Student: The target is a BadM/Rrf2 family transcriptional regulator from Clostridium, with this sequence: MKISTKGIYGLKAIVDLACYSVNEVVTIKSICERQGLSERYLEQIFSLLRKNGIIVGRKGSQGGYTLAKKPKELTVYEILTALEGELTCRPKVDVNNDLDDIISFSVWKVIDETTKKLLEEKNLEELVDEYNRNRTKQSMYYI

The starting design is a 70-residue minibinder: SELKEKAKAKFKEAVEKYGAEEQPLKVFDEFADLVEENNTDKDLISEIGMAAMFALDDGKIDERLDALNM

This is the structural model for those sequences.
Amino acid sequence: MKISTKGIYGLKAIVDLACYSVNEVVTIKSICERQGLSERYLEQIFSLLRKNGIIVGRKGSQGGYTLAKKPKELTVYEILTALEGELTCRPKVDVNNDLDDIISFSVWKVIDETTKKLLEEKNLEELVDEYNRNRTKQSMYYI
Amino acid sequence: SELKEKAKAKFKEAVEKYGAEEQPLKVFDEFADLVEENNTDKDLISEIGMAAMFALDDGKIDERLDALNM
């Protein structure tokens, strides 16, 4: 299983959105400035996230985005599957026989179910809290 | 289409120049510049951009652009 560029940057952008949307309207531009991302790339990521129900666009001339659910209700699994599609280690094979089925059921499915369980146990609020605590520690050490 | 072939060539040029794993966002931005310079259809630009975003990860720009109605 490999996390792609869109998975990496999409997760970063969603954490930033969750962190800053408490106090302000969050735009793609603001996320990109803080996280060093391309605006046009992030526009495509947010299009994908909106199509998959993770975020909602604001109407009007100001633009901006909000989460479709509260951070504690959004799992890392939901966010990553919206970005990556199905998270599976199962290889694609040209010919599928009984041995391929046995291996898929006994090995690949077990790995996939374990990964899903672990990612469902972590929600977006936890990532935001960890990020905020890290920034507080940095300020404390350097002031 | 002419746009499709230009887009394929530009993506491959940008990947050679910057590296899809090393500087994926520079690849994407240079690609997007060409597409936006050659088309004003916002829906088509978005579809091409989506295809390029996925192609950064799997390298399948030809297949992904061929799948678009252009």

Where do they meet?

Tutor: The site comprises the target's helical residues T5, K6, Y9, R40, Y41, Q44, I45 and L48, and its loop residues K2, S4, G36, L37 and S38. The binder's second and third helices cover it, with hydrophobic side chains against the tyrosines and their neighbours, and acidic ones facing the lysines and arginine. Every structure and binding outcome here is computed, and none is measured.

Student: With the starting design as the current lead, is the first round, D29Y with D57Y, better, worse or a tie?

Tutor: Far worse, by prediction. In the lead, binder D29 hydrogen-bonds to target S38 and forms a salt bridge with R40. Binder D57 hydrogen-bonds to target S4 and the T5 backbone and pairs with K6. The variant has no reliable pose, perhaps because bulky, neutral tyrosines cannot replace these compact charges.

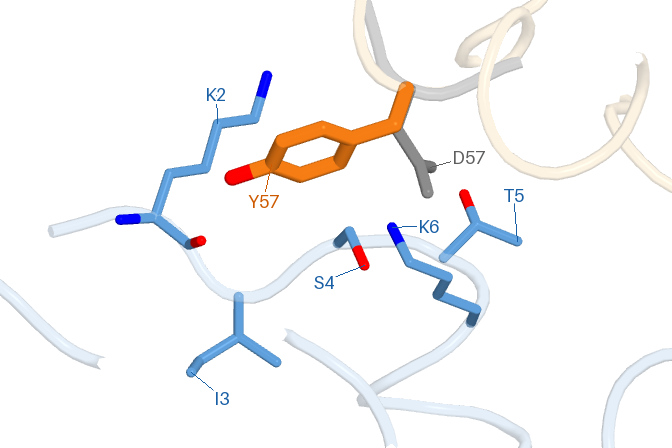
D57Y overlaid on the lead's pose near target S4, T5 and K6, with the old side chain gray, the new one orange and target residues blue. Each close-up shows one of several predicted models, with close polar atoms joined by dashes; only those that persist from model to model count as bonds in the text.

Student: Do M50V and L56V make the binder less effective?

Tutor: Yes, its predicted binding is much weaker. On the third helix, M50 lies against target L48 and makes a backbone hydrogen bond with Q44, while L56 rests on target Y41. V50 only grazes Q44 and V56 has no lasting contact, so valine seems too short.

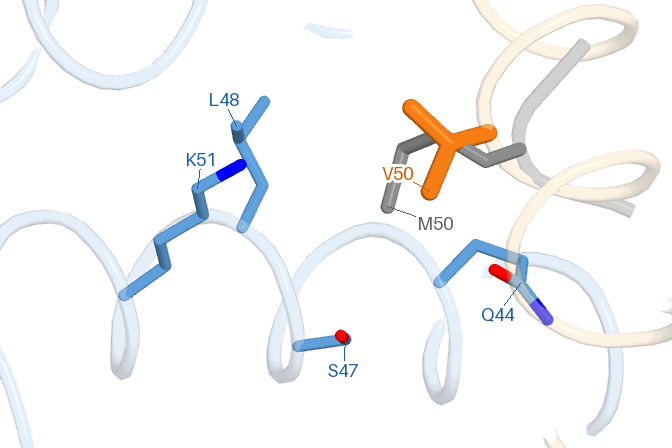
M50V beside target Q44 and L48.

Student: How would D33E with F54P change the interaction?

Tutor: It is expected to weaken it greatly. Binder D33 pairs with target R40, and binder F54 leans on target K6 and L48. The variant's placement is uncertain. Glutamate keeps the charge, so helix-breaking proline is the likelier culprit, though it isn't tested alone.

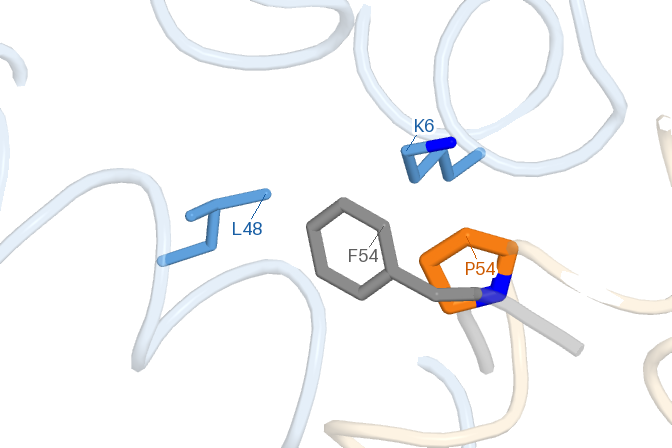
F54P overlaid on the lead's pose, with target K6 and L48.

Student: Do E36S and I45D cost us any binding?

Tutor: No, predicted binding roughly holds, and the lead stays. Binder position 45 has no stable target contact either way. Serine at 36 gives up a salt bridge to target R40, and binder D29 loses its bonds to R40 too, which suggests that not every link to this arginine is essential.

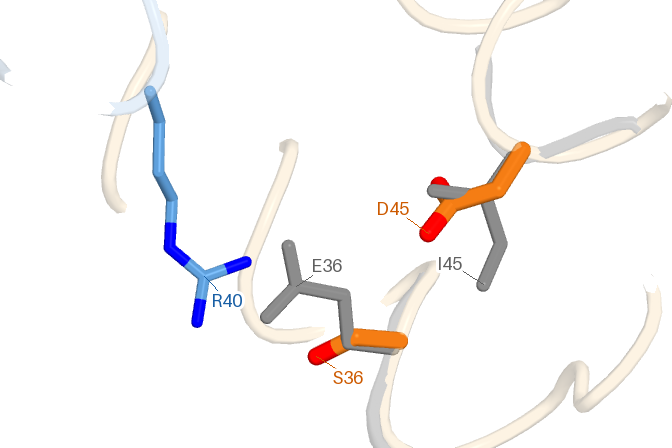
E36S and I45D, shown with target R40.

Student: Better, worse or a tie for E21L with F28L?

Tutor: Much worse, as modelled. Binder E21 reaches from a loop to form a salt bridge with target K2, and the binder's F28 ring, on the second helix, sits against target R40, Y41 and Q44. Leucines offer neither the charge nor the flat ring, and no dependable pose emerges.

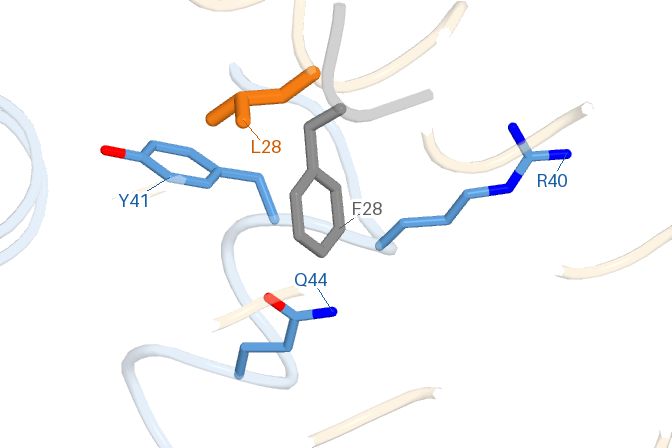
F28L among target R40, Y41 and Q44.

Student: Is the binder less effective with F28Y and M50I?

Tutor: Yes, far less, by prediction. Y28 keeps the old ring's partners, while I50 touches target L48 and K51 but drops the bond with Q44. Binder L25 and D29 both leave target S38, and binder D57 comes near the like-charged target E84. That rearrangement may be the cost, but neither substitution can be singled out.

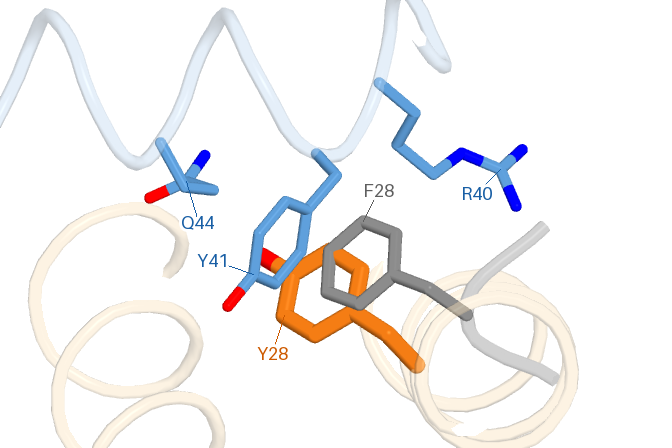
F28Y with target R40, Y41 and Q44.

Student: What would D33W and E36K do to the interaction?

Tutor: They are predicted to weaken it sharply. Both second-helix acids form salt bridges with target R40, and the variant cannot be placed with confidence. Tryptophan removes a negative charge and lysine reverses another, which could repel the arginine.

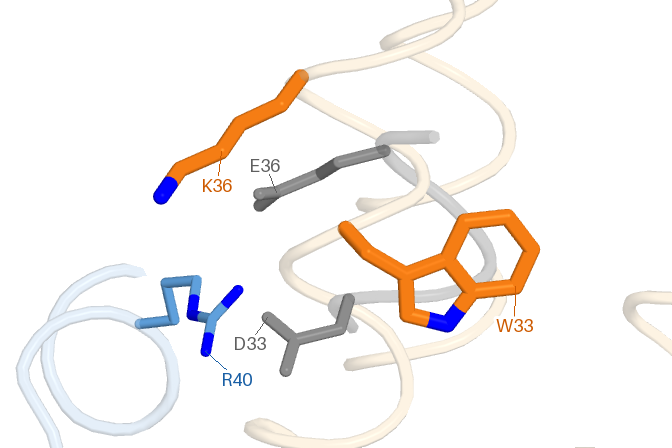
D33W and E36K overlaid on the lead's pose beside target R40.

Student: Is there a binding cost to E21P with F28L?

Tutor: Yes, a large computed loss, with no trustworthy pose. Again the binder gives up the acid facing target K2 and the ring against R40, Y41 and Q44. Since both rounds with F28L also replace E21, their effects can't be separated.

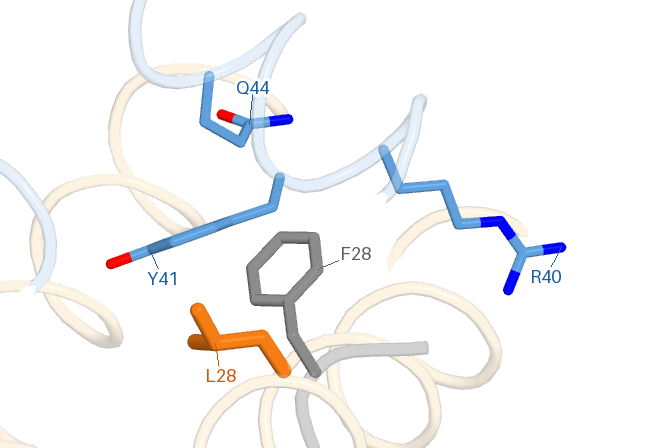
F28L next to target R40, Y41 and Q44.

Student: Would you tag D33Y with D57Y better, worse or tied?

Tutor: Far worse in the predictions. The substitutions remove the carboxylates that pair with target R40 and K6, and the pose is unresolved. D57Y recurs from the first round, hinting that the target's S4 to K6 stretch prefers a small acid.

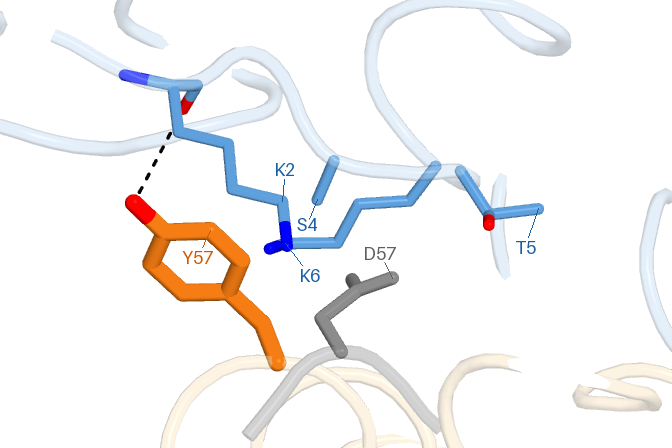
D57Y near target S4, T5 and K6.

Student: Do D29Y and S46P leave the binder less effective?

Tutor: Yes, much less as modelled, with no settled pose. Tyrosine replaces the acid linking target S38 and R40. Binder S46 only brushes target Q44, but a proline there could distort the third helix, so either substitution might be responsible.

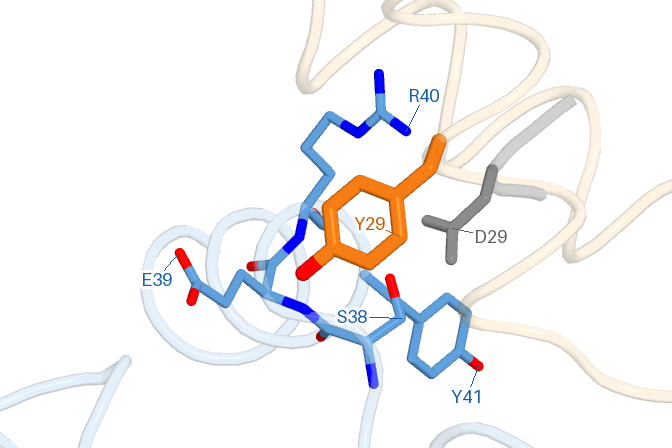
D29Y overlaid on the lead's pose near target S38 and R40.

Student: How would F28M with M53V affect the interaction?

Tutor: They should weaken it greatly, by prediction. M28 keeps target Y41 but loses R40 and Q44. Binder M53 spans target K6, Y41, Q44, I45 and L48, whereas valine misses I45 and L48. Binder F54 also leaves L48, and D29 loses its salt bridge. The centre of the interface seems underfilled.

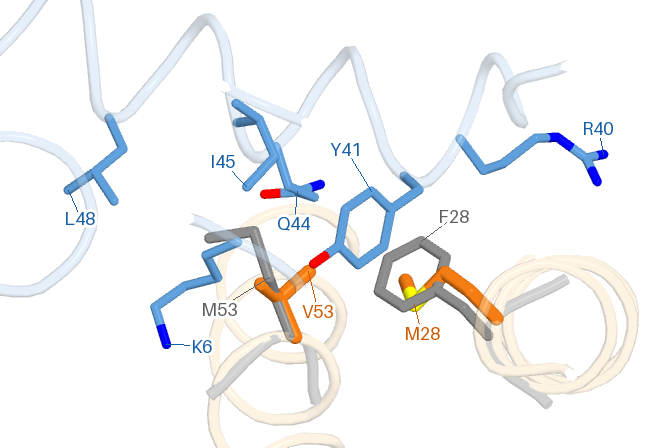
F28M and M53V with target K6, R40, Y41, Q44, I45 and L48.

Student: Does D29E with F54D cost us anything?

Tutor: Yes, predicted binding falls, though not drastically. E29 preserves the bonds to target S38 and R40. D54 gains a salt bridge with target K6 but abandons L48, as does binder M53. The new charge pair may not make up for the missing ring.

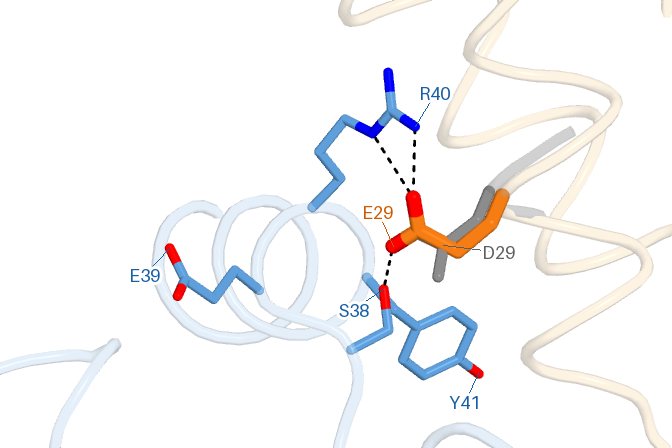
D29E beside target S38 and R40.

Student: Which tag fits A32E with F54L: better, worse or tie?

Tutor: Worse, by a wide computed margin, and the pose is unreliable. Binder A32 lies against target R40, where glutamate might crowd the arginine despite its complementary charge. Leucine at 54 removes the ring that meets target K6 and L48.

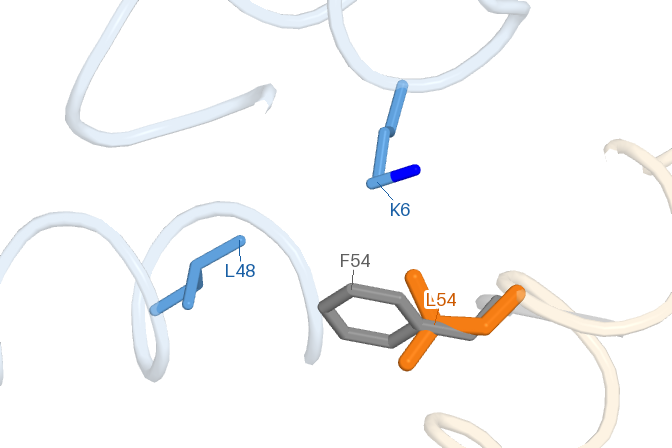
F54L overlaid on the lead's pose, with target K6 and L48.

Student: Do M50H and F54Y make the binder less effective?

Tutor: No, it is predicted to be more effective, and this becomes the current lead. H50 keeps the backbone hydrogen bond with target Q44, Y54 stays against target K6, and binder S46 gains a backbone bond with Q44. Yet positions 50, 53 and 54 all leave target L48, and binder F28 leaves Q44. More polar rings may suit this edge, but the contacts don't clearly explain the gain.

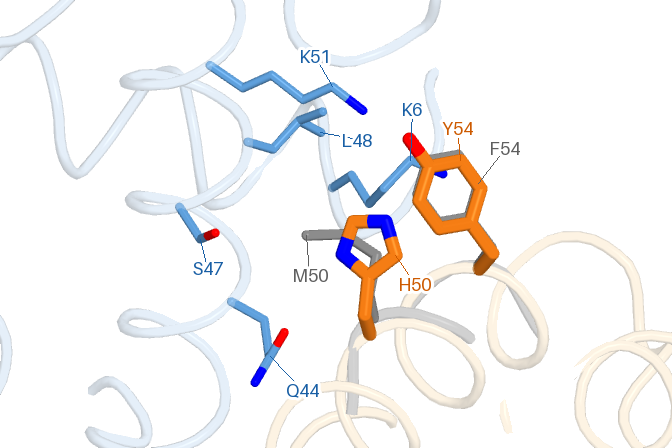
M50H and F54Y with target K6, Q44 and L48.

Student: On that lead, how would L25F and D29Q change the interaction?

Tutor: They are expected to weaken it severely, leaving no convincing pose. Binder L25 nestles among target Y9, L37, S38 and Y41, where phenylalanine may be too big. Glutamine at 29 can hydrogen-bond but has no charge to offer target R40.

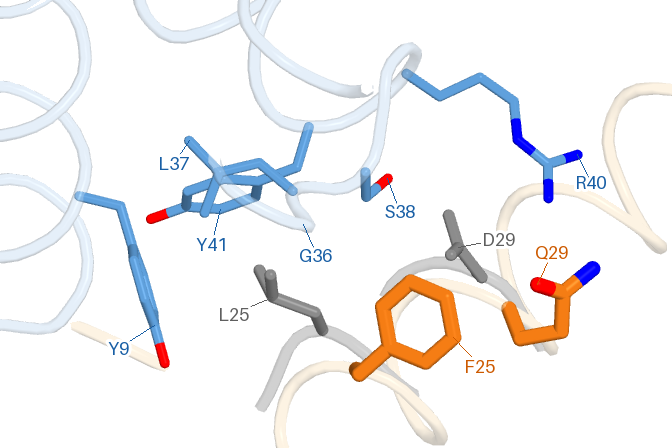
L25F and D29Q overlaid on the lead's pose near target Y9, L37, S38, R40 and Y41.

Student: Do D29S and H50F cost binding?

Tutor: Yes, heavily in the prediction, and the pose is doubtful. Serine is probably too short to link target S38 and R40, and it is uncharged. Phenylalanine replaces the polar histidine beside target Q44, so the blame can't be assigned to either alone.

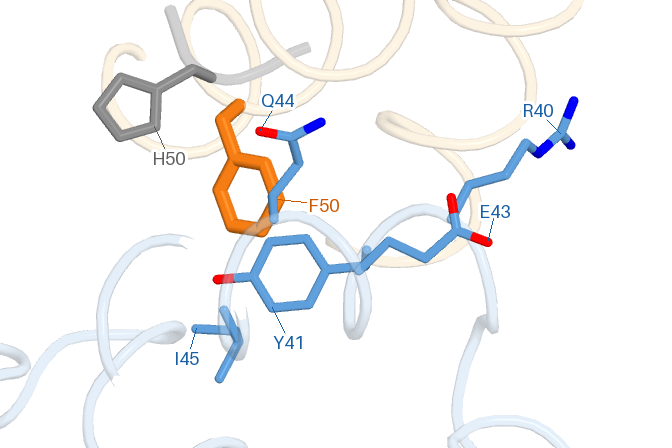
H50F overlaid on the lead's pose near target R40, Y41 and Q44.

Student: Is F28Y with G49F better, worse or a tie?

Tutor: Better, as modelled, so both substitutions join the current lead. Binder G49 hardly reaches target Q44, whereas F49 lies against both R40 and Q44. Y28 stays on target R40 and Y41, and binder P24 gains target Y9, although the backbone bonds from S46 and H50 to Q44 disappear. The new ring plausibly fills a gap, and replacing glycine may steady the helix. F28Y fared poorly alongside M50I, so its own contribution is unclear.

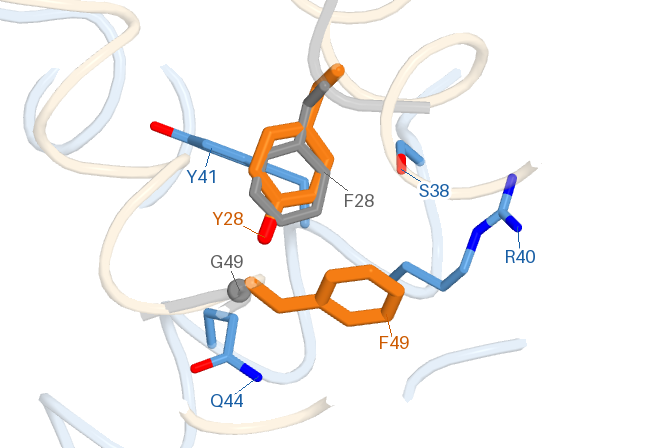
F28Y and G49F with target R40, Y41 and Q44.

Student: Do E21H and F49K make this lead less effective?

Tutor: Yes, far less by prediction. H21 loses the salt bridge and scarcely meets target K2. K49 only skims target Q44 and no longer covers R40, whose positive charge may repel it.

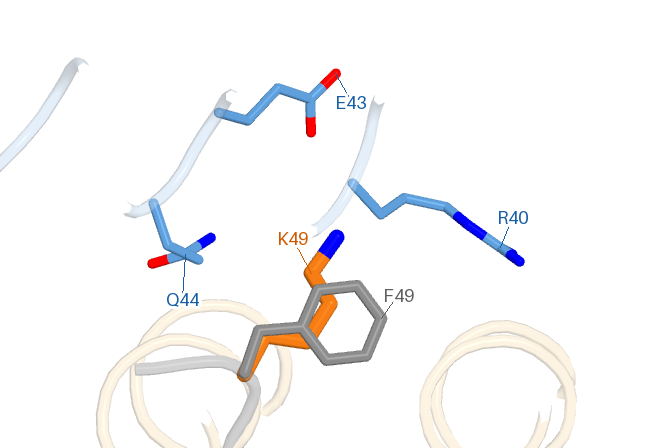
F49K near target R40 and Q44.

Student: What would Y28F with D29E do to the interaction?

Tutor: It is predicted to weaken it greatly. Y28 rests on target R40 and Y41 and D29 bonds to S38 and R40, but the variant has no credible pose. Both replacements make those contacts in earlier designs, so the contacts don't explain this; perhaps the fit is less forgiving with F49 present.

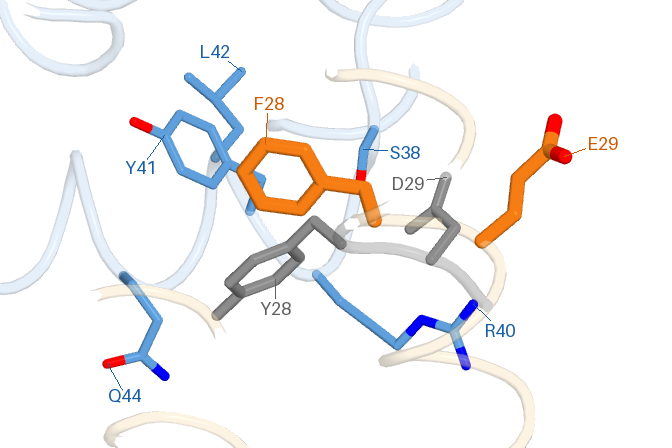
Y28F and D29E overlaid on the lead's pose near target S38, R40 and Y41.

Student: Which design comes out best overall?

Tutor: The one carrying F28Y, G49F, M50H and F54Y. Its predicted binding is far better than the start's, and its modelled interface is confident. Its sequence is: SELKEKAKAKFKEAVEKYGAEEQPLKVYDEFADLVEENNTDKDLISEIFHAAMYALDDGKIDERLDALNM

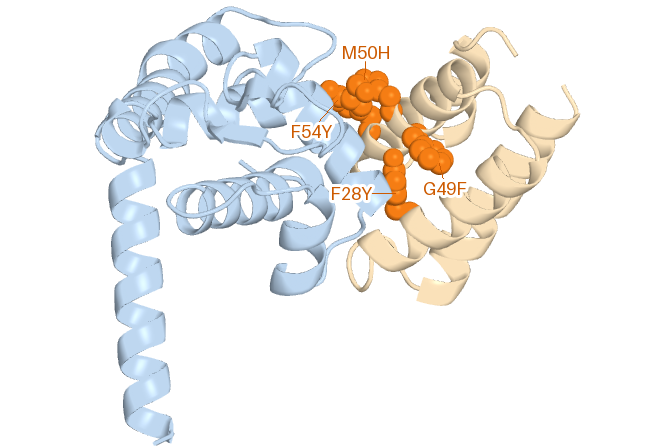
The final complex, with the target pale blue, the binder pale orange and side chains that differ from the start as orange spheres.

Student: So what does this target want from a binder?

Tutor: The predictions favor a hydrophobic and aromatic centre bordered by acids, though every substitution comes paired, so individual preferences are inferences. In the centre, they favor binder P24 and L25 against target Y9, aromatic rings at 28 and 49 against target R40, a long methionine at 53 reaching target Y41 and I45, and L56 on Y41. At the edge, they favor histidine at 50 together with tyrosine at 54, the latter on target K6. Contact with target L48 appears dispensable.

For charge, they favor binder E21 facing target K2, D57 at target S4, T5 and K6, and D29 and D33 at target R40, with a small A32 alongside. Binder E36 seems more negotiable. They disfavor shortening the central side chains, putting prolines into the contact helices, placing lysine near target R40, and trading the anchoring acids for neutral residues.